Scientist: The target is the DUF4911 domain-containing protein from Desulfogranum, and the binder is a nanobody, with residues numbered sequentially along each chain.

Target sequence: MKKEVFNATTYTIYLRVRKEKIGWLKFIIEGYDGLATLSTLSVSEGLIKIWTTHSSLAQLFALLNAVAGEVTPFPTPTHVAPLG

Starting nanobody: QVQLVESGGGPVEAGGSLRLSCAASGRTSSIYYMAWFRQAPGKEREFLSVLFWEDDKPSIADSVKGRFTMSRDPAKITVYLQMNGLKPEDTAVYYCAAVSSKELDLGYNFLASFDWGQGTQVTVSS

This is the structural model for those sequences.
């Protein structure tokens, strides 16, 4: 018997964070079992890919909003383009 | 650029209901998702809900789940926040936000990651 699982609602979100905070952010996200999968795409550019499901999406957004105050903002580098 | 205009706020008694609207204009074809936030006086901004434009399946923050729902008008670029069972602690300015890029900037210009509306005041009296 095949298992019918509706997984069409997965989400990819890219983040830019200060490179020295990547490990901290990864530690925070991985501390929540099943919240999301995080991959570092570029350490030097601070570019991170997050993959999550619909059931975790609100919790992920709430966490990202909460931790924005824990990282000190710096001016955005003028030549850094968003990954499209 | 996406321009967002919230409406539907105002005074309401505890236990009451309100429906907020957020109309988007400009380059709306590039929207990936829209979200609702709120900010009470002297407090940090709080995430409430998000809806990715290509699915009609909103995700709601636990703090308001069961009382708040998010939806969109399939004929317009408009999202709604239906708020039921309102409490005095729901008093805040409610903001609509839109993202046209999959990228959010947590470490540099977090606020620049969103196009924001002007906000609409909700005041819940006891």
């Amino acid at each position: 018997m095949k298992k019918e699982v509706f997984n069409a609602t997965t989400y990819t979100i890219y983040l830019r964070v200060r490179k020295e905070k990547i490990g901290w952010l990864k530690f925070i996200i991985e501390g929540y079992d099943g919240l999301a999968t995080l991959s570092t795409l570029s350490v030097s550019e601070g570019l991170i890919k997050i993959w999550t499901t619909h059931s975790s999406l609100a919790q992920l957004f709430a966490l990202l909003n909460a931790v924005a105050g824990e990282v000190t903002p710096f001016p955005t580098p003028t030549h850094v383009a968003p990954l499209g | 650029q996406v321009q967002l205009v919230e409406s539907g706020g105002g005074p309401v008694e505890a236990g009451g209901s309100l429906r907020l609207s957020c109309a988007a204009s400009g380059r709306t074809s590039s929207i990936y998702y829209m979200a609702w936030f709120r900010q009470a006086p002297g407090k940090e901004r709080e995430f409430l809900s998000v809806l990715f434009w290509e699915d009609d399946k909103p995700s709601i923050a636990d703090s308001v789940k069961g009382r708040f729902t998010m939806s969109r008008d399939p004929a317009k670029i408009t999202v709604y926040l239906q708020m039921n069972g309102l409490k005095p602690e729901d008093t805040a300015v409610y903001y609509c936000a839109a993202v046209s890029s999959k990228e959010l900037d947590l470490g540099y210009n977090f606020l620049a990651s969103f196009d924001w509306g002007q906000g609409t005041q909700v005041t819940v009296s006891s």

Colleague: Every structure and binding outcome here is a computer prediction rather than a measurement.

Scientist: In the first trial, V50D and D55E go into the binder. Is the complex more or less stable?

Colleague: Much less stable, by prediction. Binder Val50 sits against target Leu57 and Phe61, while binder Asp55 hydrogen-bonds to target Tyr11. The variant cannot be placed reliably. Burying a carboxylate against that hydrophobic pair is a plausible cause, though the swaps aren't tested separately. The starting design remains the incumbent, our best so far.

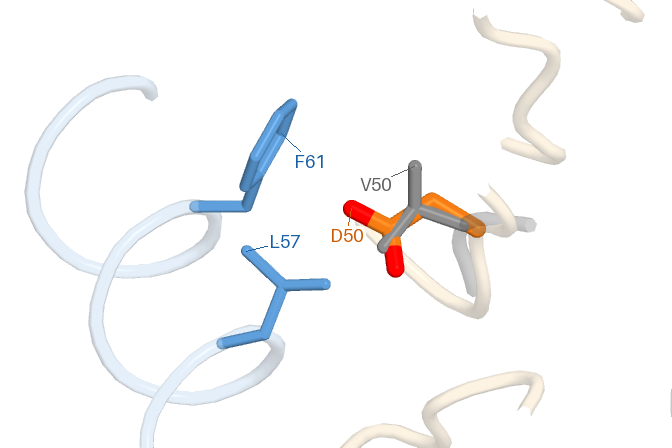
V50D overlaid on the earlier pose beside target Leu57 and Phe61, with the old side chain gray, the new one orange and target residues blue. In every panel, a dashed line is a polar contact in that particular model; the discussion ignores those that don't recur across predictions.

Scientist: How does F52R with S59Y compare with the incumbent?

Colleague: It probably underperforms by a wide margin. Binder Phe52 touches target Tyr11, Leu57 and Phe61, and binder Ser59 nestles against the target helix, hydrogen-bonding to its Ala58 backbone. No dependable arrangement emerges afterward. Charge at the first site or bulk at the second could explain it.

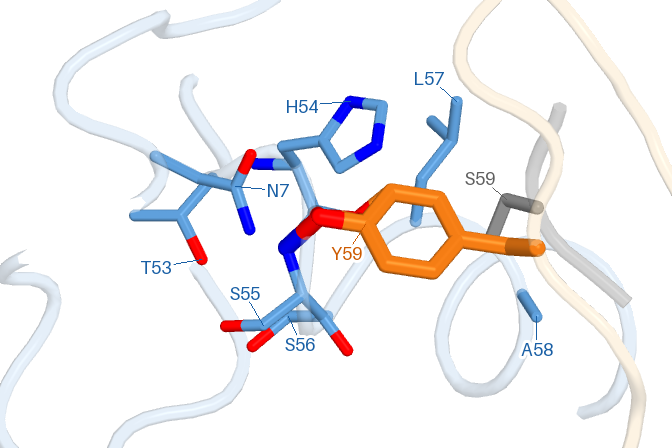
S59Y with target Asn7, Thr53, His54, Ser55, Ser56, Leu57 and Ala58.

Scientist: Briefly, what is the expected effect of V50F and L104I?

Colleague: They are expected to diminish binding sharply. Binder Leu104 meets target Ile13 and Leu15 and pairs its backbone with target Tyr14 and Arg16. The new contacts are uncertain, but a ring may overcrowd the space binder Val50 fills, and isoleucine's branching may suit the loop poorly.

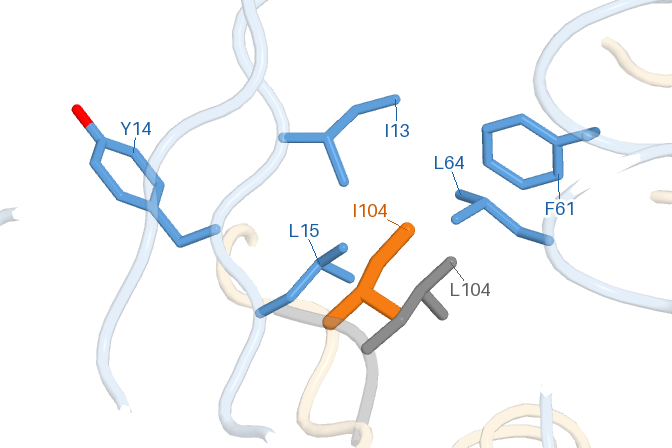
L104I with target Ile13, Tyr14, Leu15, Phe61 and Leu64.

Scientist: Do F52G and L104V cost us anything in binding?

Colleague: Yes, predicted binding falls. Binder Gly52 only grazes target Tyr11, giving up Leu57 and Phe61. Binder Val104 keeps the backbone pairing and still meets target Leu15, but no longer Ile13. Contacts gained elsewhere apparently don't make up for the lost hydrophobic surface.

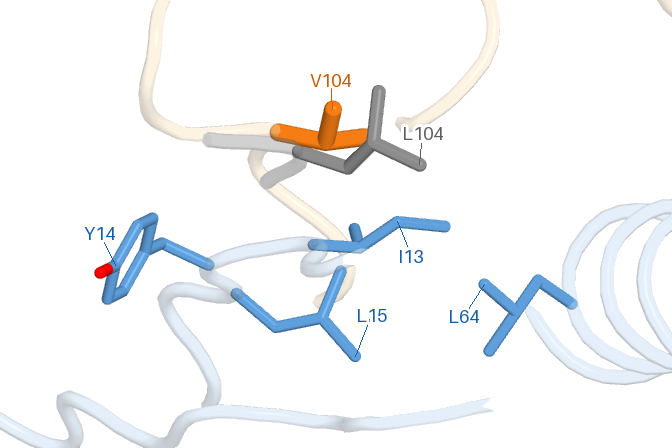
L104V with target Ile13, Tyr14, Leu15 and Leu64.

Scientist: K102I with Y108L: keep or toss?

Colleague: Keep; predicted binding improves, making this the incumbent. Binder Ile102 gives up lysine's hold on target Tyr14. Binder residue 108 leaves target Arg18 to lie against Tyr14 and pair backbones with Arg16. As the nanobody repositions, its Glu103 loses a salt bridge to target Arg16, but its Phe110 gains target Leu15, Phe61 and Leu64. That hydrophobic burial may outweigh the losses, though neither swap can be credited alone.

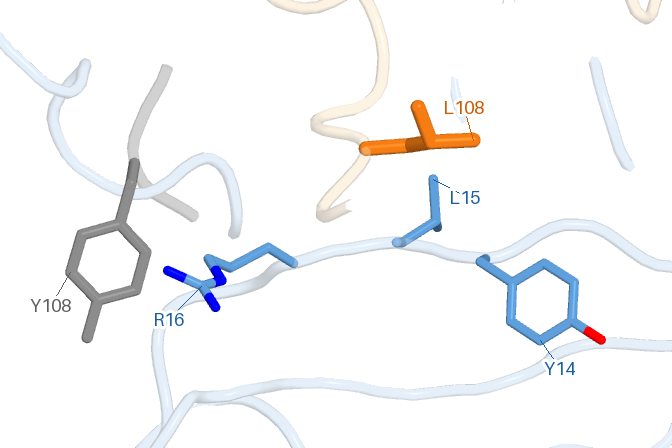
Y108L with target Tyr14, Leu15 and Arg16, the old binder overlaid on the new pose.

Scientist: What would you expect K57L and L108G to do to binding strength?

Colleague: Probably weaken it greatly. Binder Lys57 rests against target His54 and hydrogen-bonds to it through the backbone. Leucine could alter that fit, while glycine at binder position 108 removes the side chain touching target Tyr14 and may loosen the loop. The variant has no trustworthy placement to check this against.

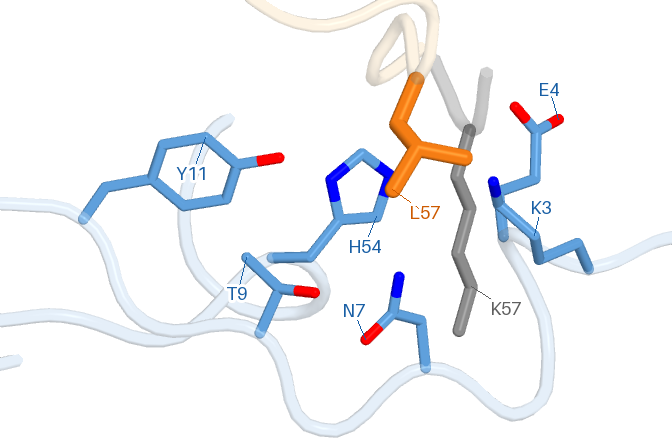
K57L with target Lys3, Glu4, Asn7, Thr9, Tyr11 and His54.

Scientist: If L108G goes in with A112S, is the complex more or less stable?

Colleague: Less stable, as modelled. Binder Gly108 loses its hold on target Tyr14 and Arg16, and binder Ser112 just brushes that tyrosine, where alanine had no lasting contact. The nanobody moves, its Phe110 trading target Phe61, Leu64 and Asn65 for Tyr14. Residue 108 may therefore help position the surrounding binder loop.

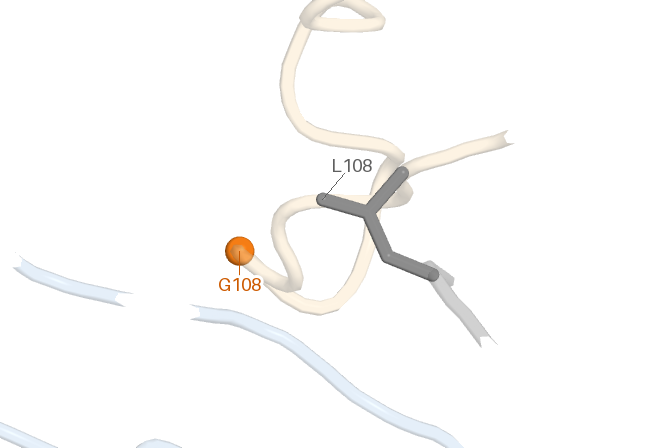
L108G with the old binder overlaid on the new pose and no target residue near enough to draw.

Scientist: Evaluate P58G with F110I against the incumbent.

Colleague: It probably falls far short. Binder Pro58 hydrogen-bonds through its backbone to target His54, and binder Phe110 lies among target Leu15, Phe61, Leu64 and Asn65. The variant's position is unresolved. Losing proline's rigidity, the ring's broad surface or both could be responsible.

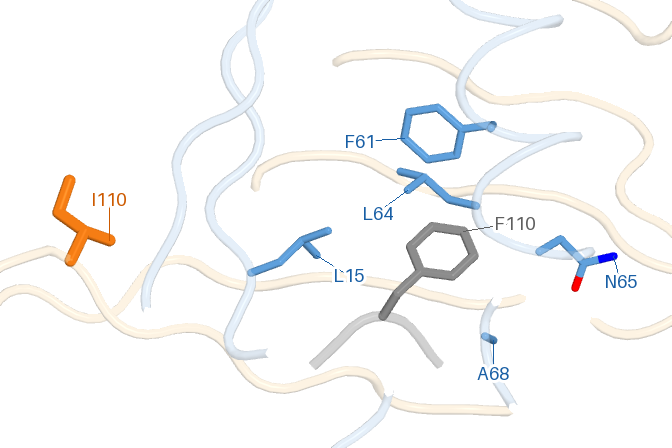
F110I overlaid on the earlier pose, with target Leu15, Phe61, Leu64, Asn65 and Ala68.

Scientist: Is there any binding cost to Y33L and N109G?

Colleague: Yes, computed binding drops. Binder Leu33 still meets target Phe61, as tyrosine did. Binder Asn109 lay against target Thr72 and Pro73, whereas glycine only skims Ala68 and Val71. The nanobody resettles, gaining contacts with the target strand but losing its Phe37 contact and an Arg45 hydrogen bond with target Asn65, which may be a poor trade.

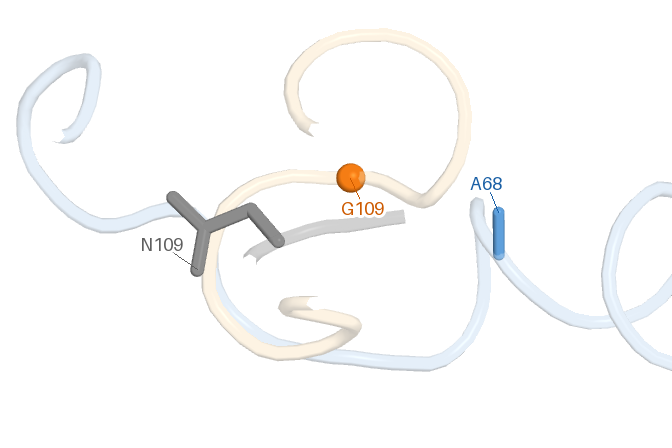
N109G with target Ala68, the old binder overlaid on the new pose.

Scientist: G107D with N109I: keep or toss?

Colleague: Toss; predicted binding worsens severely. Binder Gly107 lightly touches target Arg16 and Leu47, so aspartate might seem set for a salt bridge, yet no convincing complex results. The loop may need glycine's backbone freedom, or isoleucine may fit poorly beside target Thr72 and Pro73.

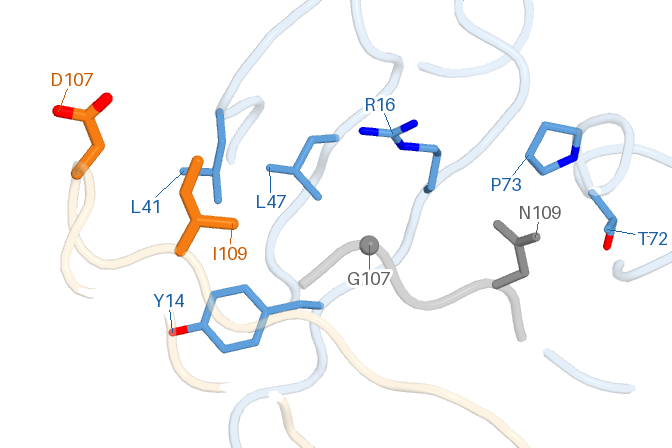
N109I and G107D overlaid on the earlier pose, with target Tyr14, Arg16, Leu41, Leu47, Thr72 and Pro73.

Scientist: In short, what effect should Y33E and D55E have?

Colleague: They are expected to diminish binding greatly. Binder Tyr33 leans on target Phe61, and binder Asp55 hydrogen-bonds to target Tyr11; their replacements cannot be located with confidence. Glutamate is a poor partner for a hydrophobic ring, but D55E also features in the first trial's large drop, so its extra length may matter.

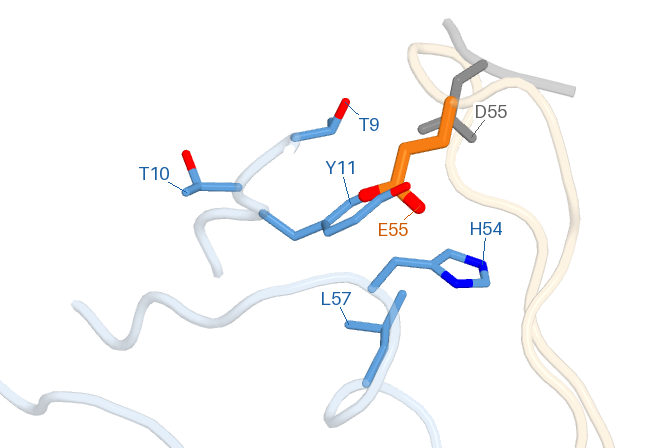
D55E overlaid on the earlier pose, with target Thr9, Thr10, Tyr11, His54 and Leu57.

Scientist: What do F52G and L104R do to binding strength, if anything?

Colleague: Probably weaken it a great deal. Binder Gly52 again abandons target Leu57 and Phe61, and binder Arg104 finds no steady partner where leucine touched target Tyr14. The drop exceeds that of the earlier F52G trial, but the incumbent differs too, so arginine can't simply be blamed.

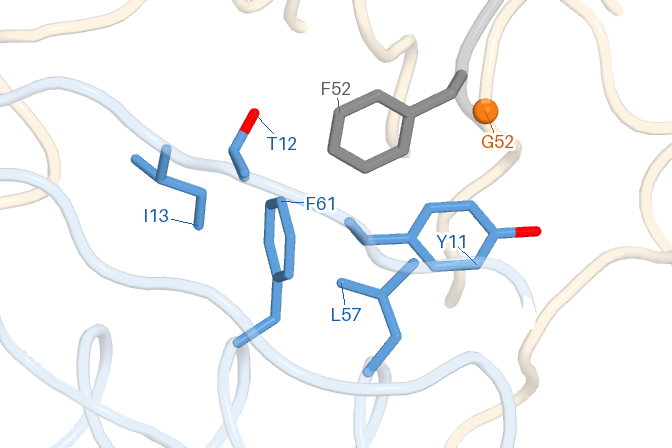
F52G with target Tyr11, Thr12, Ile13, Leu57 and Phe61.

Scientist: With F52Y and S59N, would the complex be more or less stable?

Colleague: Far less stable, the prediction says. Binder Tyr52 keeps target Tyr11 but loses Leu57 and Phe61. Binder Asn59 touches target Leu57 and Ala58 without serine's hydrogen bond. The nanobody shifts, and its Lys57 and Pro58 lose their backbone bonds to target His54. This patch may be too snug for even modest polar additions.

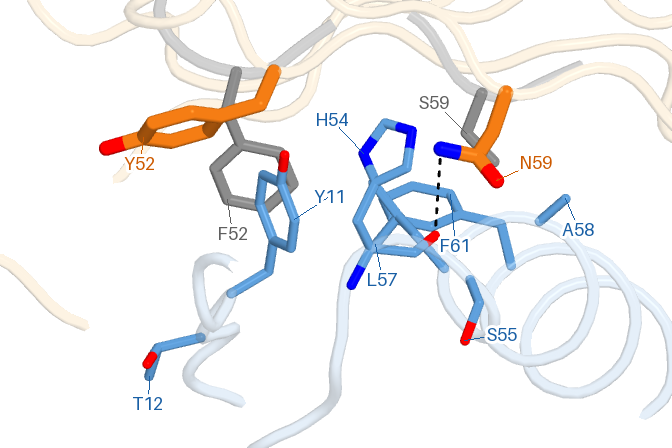
S59N and F52Y with target Tyr11, Thr12, His54, Ser55, Leu57, Ala58 and Phe61.

Scientist: How does Y33L with L108G measure up to the incumbent?

Colleague: It probably underperforms badly. The swaps remove the binder's ring beside target Phe61 and its side chain beside target Tyr14, and no reliable binding geometry remains. Both appear in earlier losing trials, so their costs may add up, though neither is tested alone.

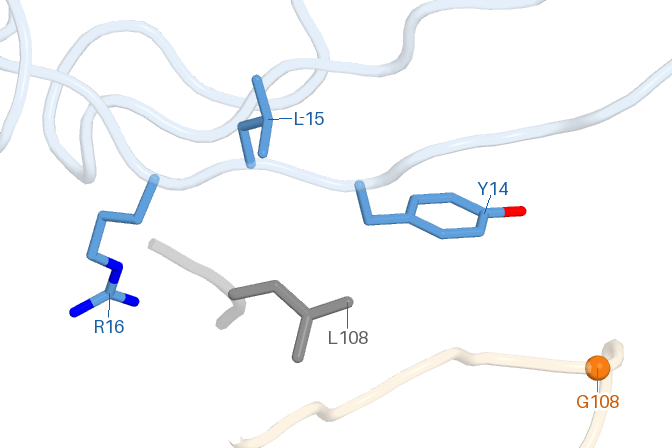
L108G overlaid on the earlier pose, with target Tyr14, Leu15 and Arg16.

Scientist: Do Y33L and L111H cost us any binding?

Colleague: Yes, modelled binding declines. Binder Leu33 retains target Phe61, while binder residue 111 trades contact with target Ala68 for a hydrogen bond to Asn65. Binder Arg45 loses a bond to that same asparagine, and binder Phe110 loses target Leu15. The new hydrogen bond may merely replace an old one.

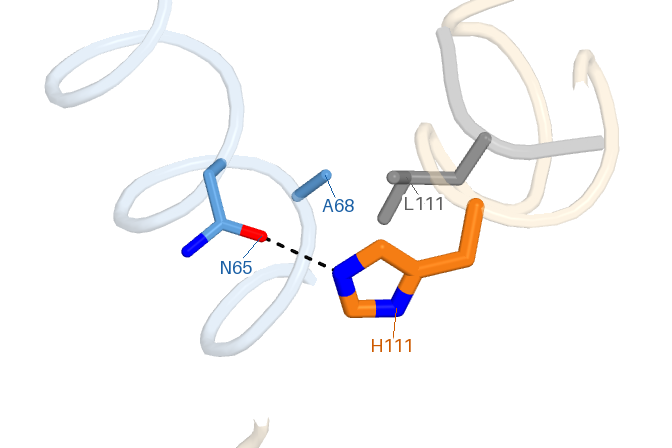
L111H with target Asn65 and Ala68.

Scientist: L106Y with L108F: keep or toss?

Colleague: Keep; binding is predicted to improve, and this becomes the incumbent. Binder Leu106 had no stable partner, whereas tyrosine reaches target Leu47 and hydrogen-bonds through its backbone to target Arg16. Binder Phe108 preserves the backbone pairing with that arginine, though not leucine's contact with target Tyr14. The added contacts plausibly help, but the two swaps' shares are unknown.

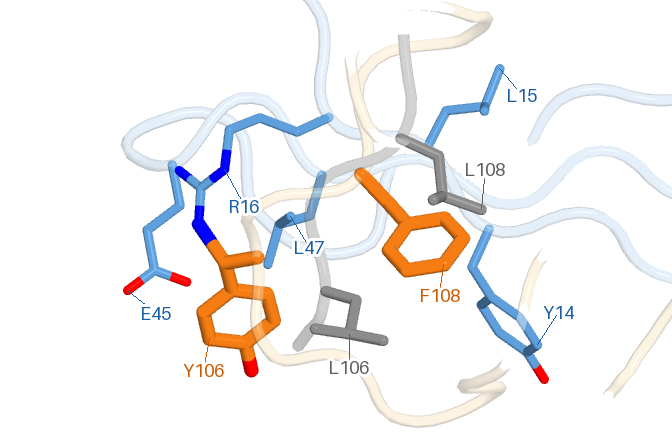
L108F and L106Y with target Tyr14, Leu15, Arg16, Glu45 and Leu47.

Scientist: What is the expected effect of D55L and L111F?

Colleague: They are expected to diminish binding. Binder Leu55 still touches target Tyr11 but cannot make aspartate's hydrogen bond. Binder residue 111 moves from target Ala68 to Arg16 and Leu47. In the altered arrangement, binder Tyr106 and Phe108 lose their backbone bonds to target Arg16, suggesting the new ring displaces them.

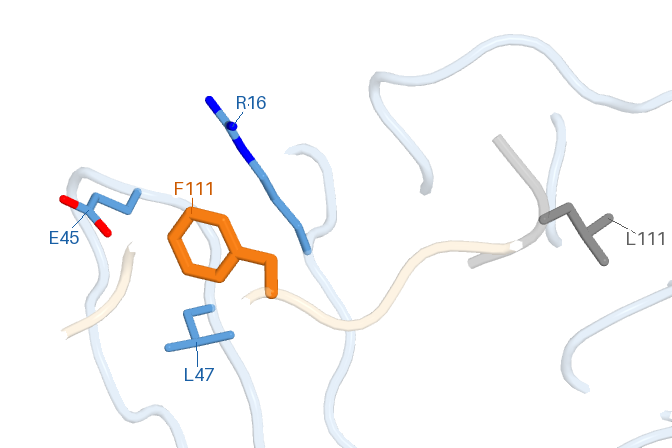
L111F with target Arg16, Glu45 and Leu47, the old binder overlaid on the new pose.

Scientist: What would F52L and S59R do to the strength of binding?

Colleague: Probably weaken it drastically. Binder Phe52 now spans target Tyr11, Ile13, Leu57 and Phe61, and binder Ser59 still bonds to the backbone of target Ala58. The variant's contacts can't be trusted, but leucine may underfill the first site and arginine crowd the second.

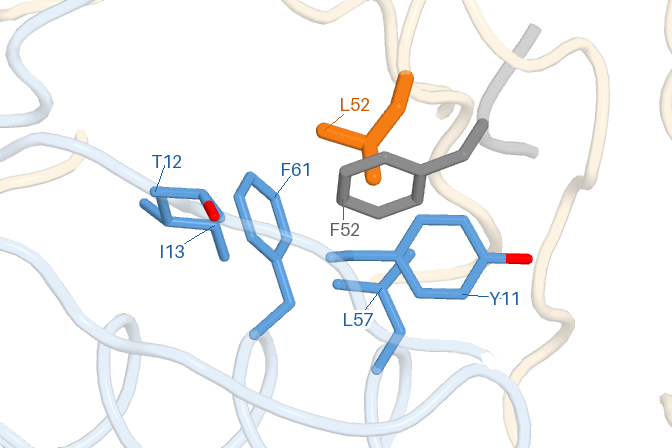
F52L with target Tyr11, Thr12, Ile13, Leu57 and Phe61.

Scientist: Would Y32L and V50L make the complex more or less stable?

Colleague: Much less stable, as computed. Binder Tyr32 hydrogen-bonds to the backbone of target Thr12, which a leucine side chain cannot do. At binder position 50, leucine may be too large against target Leu57 and Phe61. With no settled placement, both explanations stay tentative.

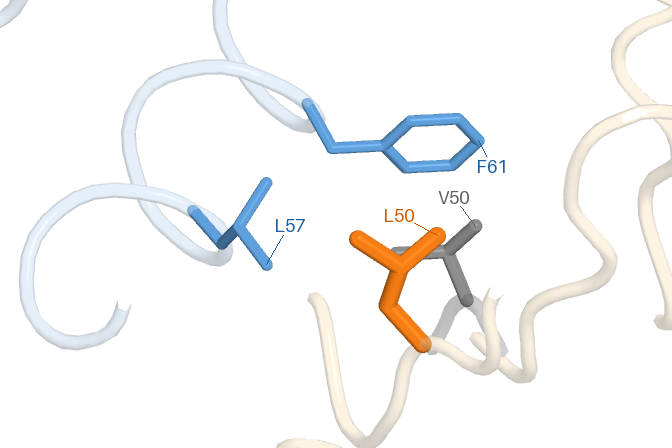
V50L with target Leu57 and Phe61.

Scientist: Which design is best overall?

Colleague: The incumbent carrying K102I, L106Y and Y108F, the last reached by way of leucine. It is predicted to bind far better than the start, with a confidently modelled interface.

Final nanobody: QVQLVESGGGPVEAGGSLRLSCAASGRTSSIYYMAWFRQAPGKEREFLSVLFWEDDKPSIADSVKGRFTMSRDPAKITVYLQMNGLKPEDTAVYYCAAVSSIELDYGFNFLASFDWGQGTQVTVSS

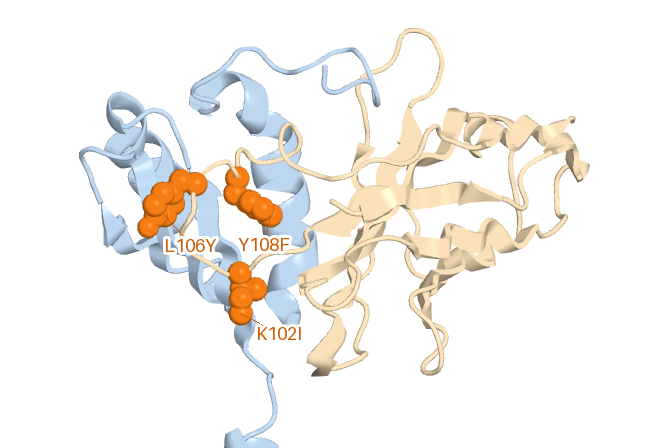
The whole final complex, with the target pale blue, the binder pale orange and side chains that differ from the start as orange spheres.

Scientist: What does this target want from a binder?

Colleague: The predictions favor close hydrophobic cover of the target helix around Leu57, Phe61 and Leu64. The binder supplies it with aromatic Tyr33, Phe47, Phe52 and Phe110 and compact Val50. Hydrogen bonds surround that core: binder Tyr32 to target Thr12, binder Arg45 to target Asn65, the binder's short Asp55 and Ser59 to target Tyr11 and Ala58, and its Lys57 and Pro58 backbone to target His54.

The gains come in the binder's CDR3 loop, where the predictions favor isoleucine at 102 and aromatics at 106 and 108, the latter two holding target Arg16 through their backbones, with Gly107, Asn109 and Leu111 retained.

Because the swaps come in pairs, rules for single positions are inferences. Still, the predictions argue against charge in the hydrophobic core, extra bulk at binder positions 50 and 59, replacing the binder's rings at 33, 52 or 110, and glycine at its positions 108 or 109.